The target is a Fido domain-containing protein. Its site is a largely helical surface where leucine, valine and alanine side chains lie among charged and polar residues.

Target sequence: MPEGLTLAEVLELHDRQIARYGGSSGLREPGLLESALAQPTQELFGQARYPSVPAQAAAYLYFISRAHAFVDANKRTALNCALVWLALHGLRLTLTPDEVFDLTLQVAQGHFSLGEVIERFEGAT

The binder is a 114-residue nanobody with this starting sequence: QVQLQESGGGLVQAGGSLRLSCAASGSSIKNSPVGWYRQAPGKQREFVAISIGGSTYYAGSVKGRFTISRDNAKNTVYLQMNSLEPEDTAVYYCNVLEGRAQYWGQGTQVTVSA

This is the structural model for those sequences.
Amino acid sequence: MPEGLTLAEVLELHDRQIARYGGSSGLREPGLLESALAQPTQELFGQARYPSVPAQAAAYLYFISRAHAFVDANKRTALNCALVWLALHGLRLTLTPDEVFDLTLQVAQGHFSLGEVIERFEGAT
Amino acid sequence: QVQLQESGGGLVQAGGSLRLSCAASGSSIKNSPVGWYRQAPGKQREFVAISIGGSTYYAGSVKGRFTISRDNAKNTVYLQMNSLEPEDTAVYYCNVLEGRAQYWGQGTQVTVSA
């Protein structure tokens, strides 16, 4: 199992979102993306900061969507990263497509704390 | 909306091979992450293989023996399974991440006899 999503993998996921659903390609802030990708699997004092896989997936959604490092498809990429992380661990999100879209939009707009997003993901896996 | 149908499972002796197919309909799976998972009786569903763009990942227990691939013209994902072992016995599911959701097939049974 990978220790976290790599920058190269996330760029590939972003490219597929642009190819599939449209928008302008481009990574405006590579440093912000790299910082966002470091968070979900971070360890503090020898312990995982986000100890469950759903919490790590929520962190991918949260940090990528809020970093807004791409020209377009920040929300779509953040959601796809979270879903890929769940899938790598044999988990699925039970939210409906509309619920997932609404959650992702609200996260990108800053309307939820990370803790609230984690609770939603843990309750829906 | 994507519908997935696995096929190609069956009974095989240890050391044998099978190729599983997962036919997708309703939407193109080109550019989507696709994967294979399995569930043995009484166990949790576990990861087998995933294709994310040009990258492939395998569970340690199948690496070197199993290969995931896709044929975009047929909108189909494959799992080539070689050197099968009794521990590979499970129902195998394909999965596609399309848009906002994961889509799952109904599964195909693989049984490996000693």

Numbering is sequential along each chain, not by antibody convention. Initially, binder P33, F47, I50, I52 and L97 cover a hydrophobic patch that includes target L13, V84 and L88. Nearby, binder Y57 hydrogen-bonds to target E9, and binder E98 forms a salt bridge with target R20. Every structure and outcome here is computed; none is measured.

## Candidate 1: I50L+G53N

I50L+G53N ranks far lower than the starting design, which remains the working design. In CDR2, I50 rests against target L88 and G53 grazes target E12. The candidate cannot be placed reliably on the target, so contacts cannot show which mutation is responsible.

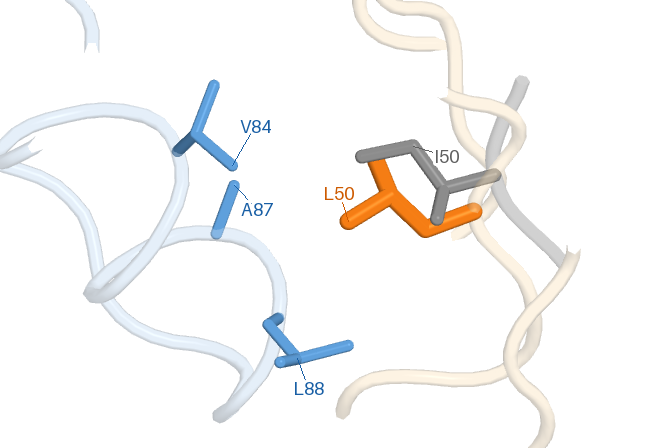
I50L is shown near target V84, A87 and L88, with the old side chain gray, the new one orange and target residues blue. These views use one predicted model apiece and draw its polar contacts as dashes; the description keeps to bonds found in a majority of the models.

## Candidate 2: S28A+N31T+Y57H

S28A+N31T+Y57H is predicted to bind better and becomes the working design. In CDR2, H57 preserves the hydrogen bond to target E9 and now lies against target P2 and L88. In CDR1, T31 retains contact with target R16, while A28 gives up a marginal touch on target R20. The compact histidine may fit better, but no mutation is tested alone.

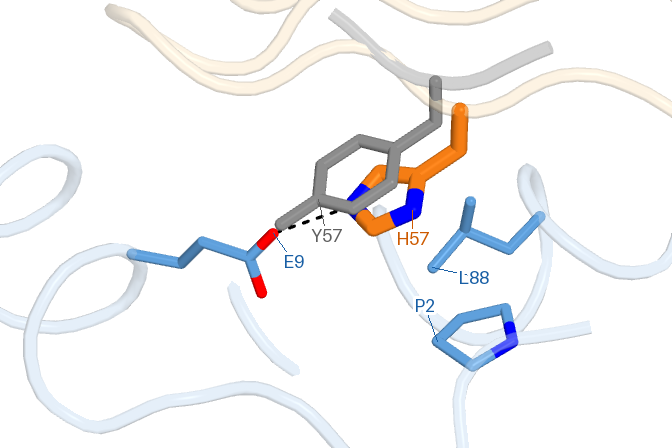
Y57H is shown with target P2, E9 and L88.

## Candidate 3: K30R+S55A

The predicted effect of K30R+S55A is negative. Neither lysine nor arginine at CDR1 position 30 contacts the target steadily. In CDR2, A55 still touches target E9 but lacks the hydroxyl through which serine hydrogen-bonds to it, the likelier cause of the decline.

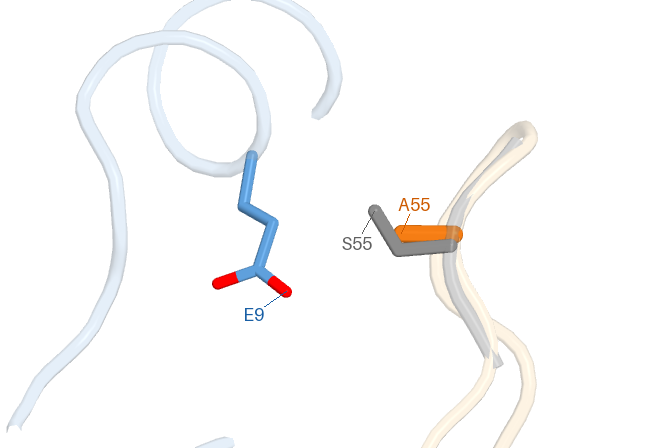
S55A is shown beside target E9.

## Candidate 4: G53R+H57E

G53R+H57E is computed to be strongly unfavorable, and no dependable binding geometry emerges. Glutamate replaces the histidine bonded to target E9, potentially bringing two negative charges together, while arginine enters near target E12 and R16. Either CDR2 mutation could contribute.

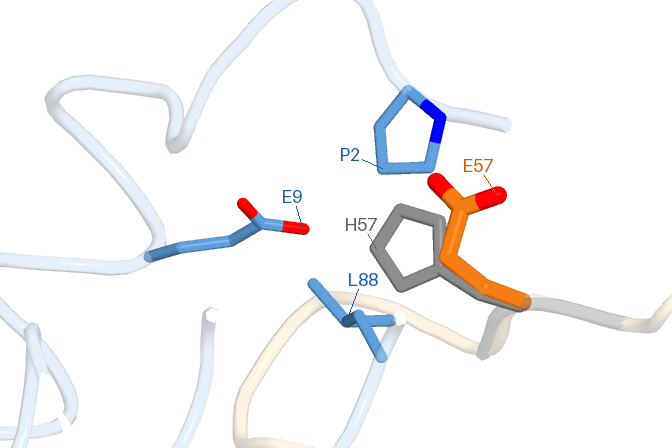
H57E is overlaid on the earlier design's pose, near target P2, E9 and L88.

## Candidate 5: G53R

G53R alone also ranks far lower, so it suffices for a large loss. Glycine only brushes target E12 and R16. An arginine might be repelled by the latter, although the modelled complex is too uncertain to confirm this.

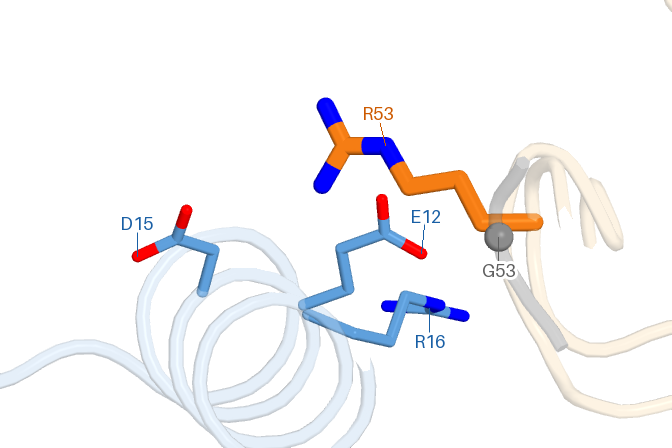
G53R is shown with target E12, D15 and R16.

## Candidate 6: G99F

G99F leaves the ranking essentially unchanged and is not adopted. In CDR3, the glycine backbone hydrogen-bonds to target Y21 and N80. Phenylalanine keeps the N80 bond and packs against target Y21, R76 and F101, so added packing may merely offset the lost bond.

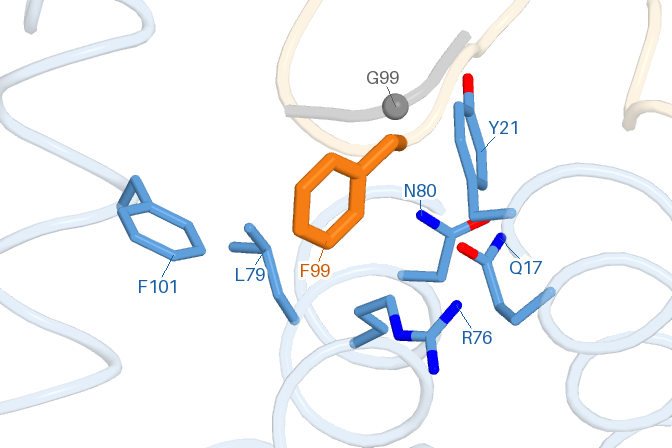
G99F is shown among target Y21, R76, N80 and F101.

## Candidate 7: S27K+P33A

S27K+P33A is predicted to diminish binding sharply and yields no credible pose. In CDR1, S27 scarcely reaches target R20, whereas P33 sits on target L13 and V84. Alanine may sacrifice proline's packing and rigidity, and lysine may repel the arginine; these effects cannot be separated.

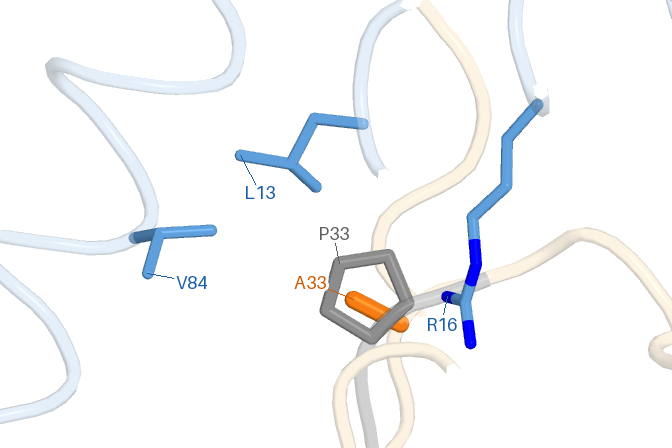
P33A is shown with target L13, R16 and V84.

## Candidate 8: R100N

R100N is computed to be roughly neutral, and the working design stands. In CDR3, arginine lies against target L79 and F101; asparagine keeps the former contact and hydrogen-bonds to target N80. Binder E98 meanwhile loses its bond to target Y21, and the changes appear to balance.

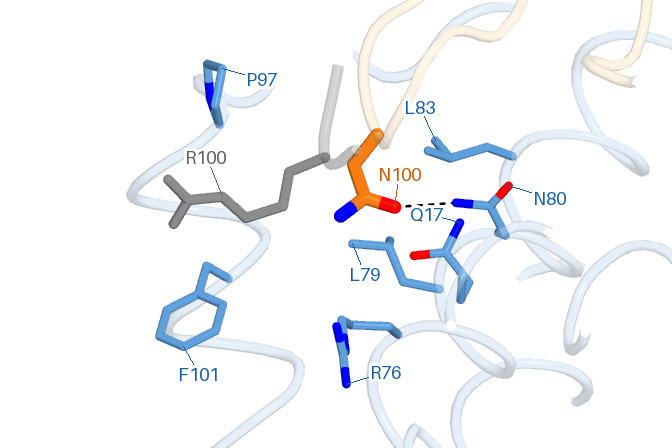
R100N is shown near target L79, N80 and F101.

## Candidate 9: S32H+E98L

With S32H+E98L, predicted binding is much worse and the binder's placement is unresolved. Leucine in CDR3 cannot reproduce E98's salt bridge to target R20 or its hydrogen bond to target Y21. Histidine could also crowd CDR1, where S32 lightly touches target R16, so the cause remains ambiguous.

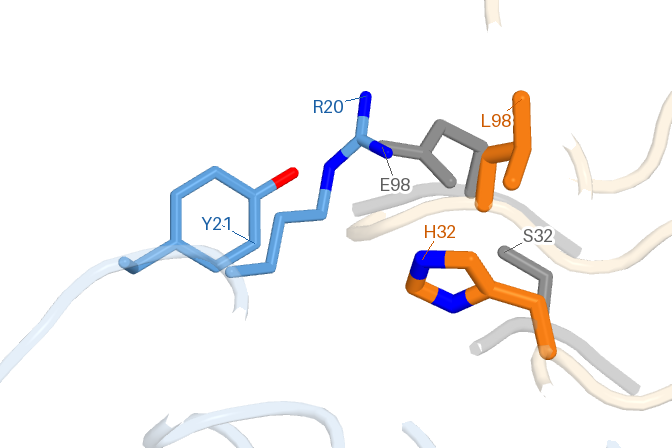
S32H+E98L is shown with target R20 and Y21.

## Candidate 10: G53F+G99F

G53F+G99F ranks higher, and both mutations join the working design. Where glycine made only glancing contact, F53 lies across target E12, L13 and R16, while F99 meets target Y21, R76, N80 and F101. Binder T31 and L97 also gain hydrogen bonds to target R20 and N80, respectively, though L97 leaves target L83.

Because G99F alone is neutral, the gain probably comes from F53 or from the pair together. Position 53 evidently has room for bulk, and an uncharged ring may suit the leucine and neighboring aliphatic stems better than arginine does.

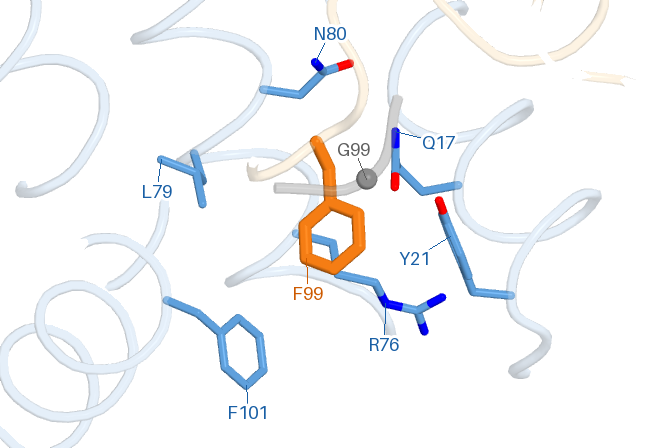
G99F is shown with target Y21, R76, N80 and F101.

## Candidate 11: R100G

R100G is predicted to bind worse. R100 now packs against target P97 and F101 and forms a salt bridge with target D98, whereas glycine makes only faint contacts. Binder L97 and F99 also lose interactions with target N80, suggesting that the mutation loosens CDR3.

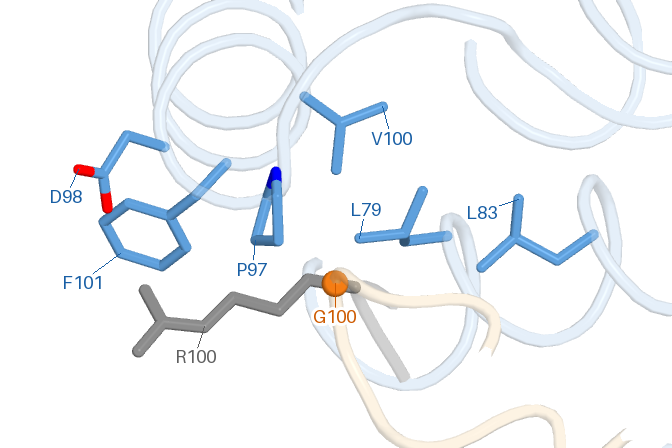
R100G is shown near target P97, D98 and F101.

## Candidate 12: I52H+F53H+F99Y

I52H+F53H+F99Y has a strongly negative predicted effect, with no trustworthy complex. All three mutations add polarity at packing positions: I52 on target E9, L13 and V84, F53 beside it, and F99 against target Y21 and F101. Burying polar groups may be costly, but no single mutation can be blamed.

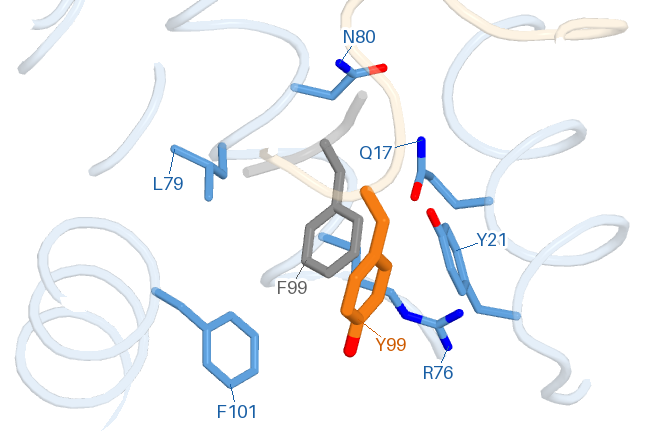
F99Y is overlaid on the earlier design's pose, among target Y21, R76, N80 and F101.

## Candidate 13: F99K+R100G

F99K+R100G ranks lower. Of phenylalanine's partners, lysine retains only target Y21, and glycine again forfeits the salt bridge to target D98. Since R100G is unfavorable by itself, lysine's own cost is unclear.

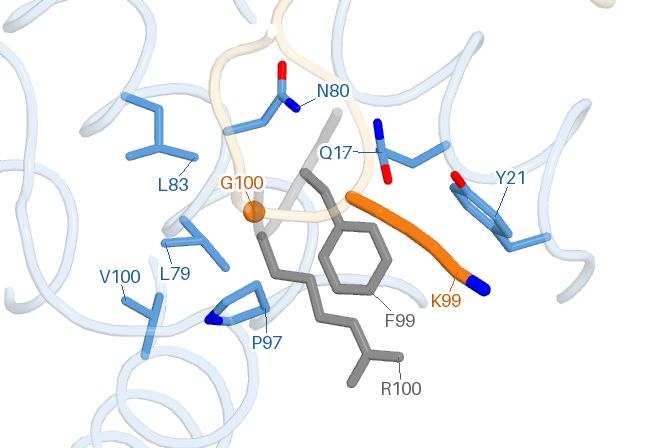
F99K+R100G is shown with target Y21, L79, N80 and L83.

## Candidate 14: T31F

T31F is predicted to boost binding and enters the working design. In CDR1, threonine touches and hydrogen-bonds to target R20. Phenylalanine surrenders that bond but covers both target A19 and R20, and the broader nonpolar contact plausibly outweighs the loss.

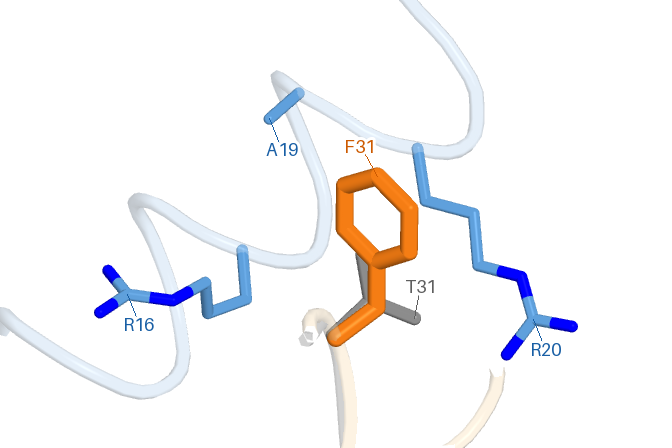
T31F is shown with target R16, A19 and R20.

## Candidate 15: P33I

P33I is computed to be highly unfavorable. Isoleucine contacts target L13 and V84 just as proline does, and CDR3 both gains and loses interactions, so contacts do not explain the drop. Proline's constrained backbone may help shape CDR1.

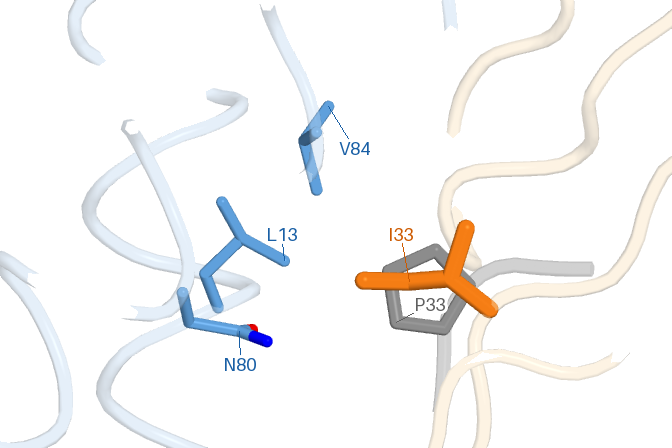
P33I is shown near target L13, N80 and V84.

## Candidate 16: I52L+F99L

I52L+F99L ranks about level with the working design and is not retained. L52 keeps target E9 and V84 but loses L13. L99 keeps target Y21 and R76, exchanging Q17, N80 and F101 for L79. Renewed contacts may compensate: binder L97 reaches target L83, and binder E98 pairs with target R20.

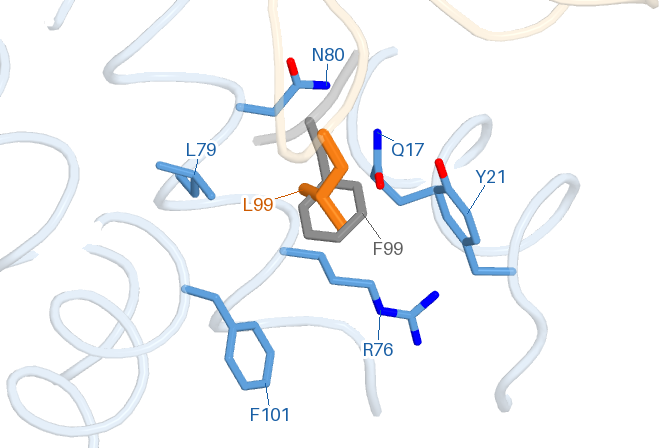
F99L is shown among target Y21, R76, L79 and F101.

## The final design and the target's preferences

Candidate 10 with T31F added, that is, candidate 14, is the best overall. It carries S28A+N31F+G53F+Y57H+G99F, ranks far higher than the start and has a confidently predicted interface.

Final sequence: QVQLQESGGGLVQAGGSLRLSCAASGSAIKFSPVGWYRQAPGKQREFVAISIFGSTHYAGSVKGRFTISRDNAKNTVYLQMNSLEPEDTAVYYCNVLEFRAQYWGQGTQVTVSA

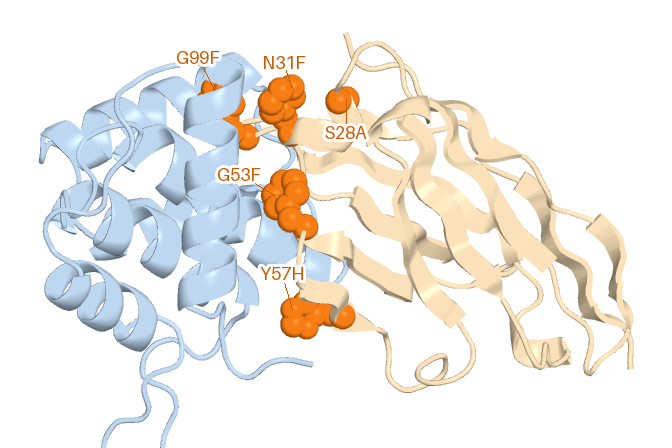
The final complex is shown with the target pale blue, the binder pale orange and side chains that differ from the start as orange spheres.

The predictions favor a hydrophobic center, with binder P33, F47, I50, I52 and L97 covering target L13, V84, A87 and L88. Phenylalanines at binder positions 31 and 53 extend that packing along the target helix from E12 to R20. Around it, the favored designs place hydrogen-bonding S55 and H57 at target E9, acidic E98 near target R20 and Y21, and basic R100 at target D98. Binder position 99 appears more tolerant, as does 52 toward leucine, and asparagine serves at 100 in an earlier background.

The predictions argue against arginine at binder position 53, isoleucine in place of P33 and glycine at 100. Less certainly, because the evidence comes from combined mutations, they discourage removing the polar groups of S55 and E98 or adding polarity at the packing positions.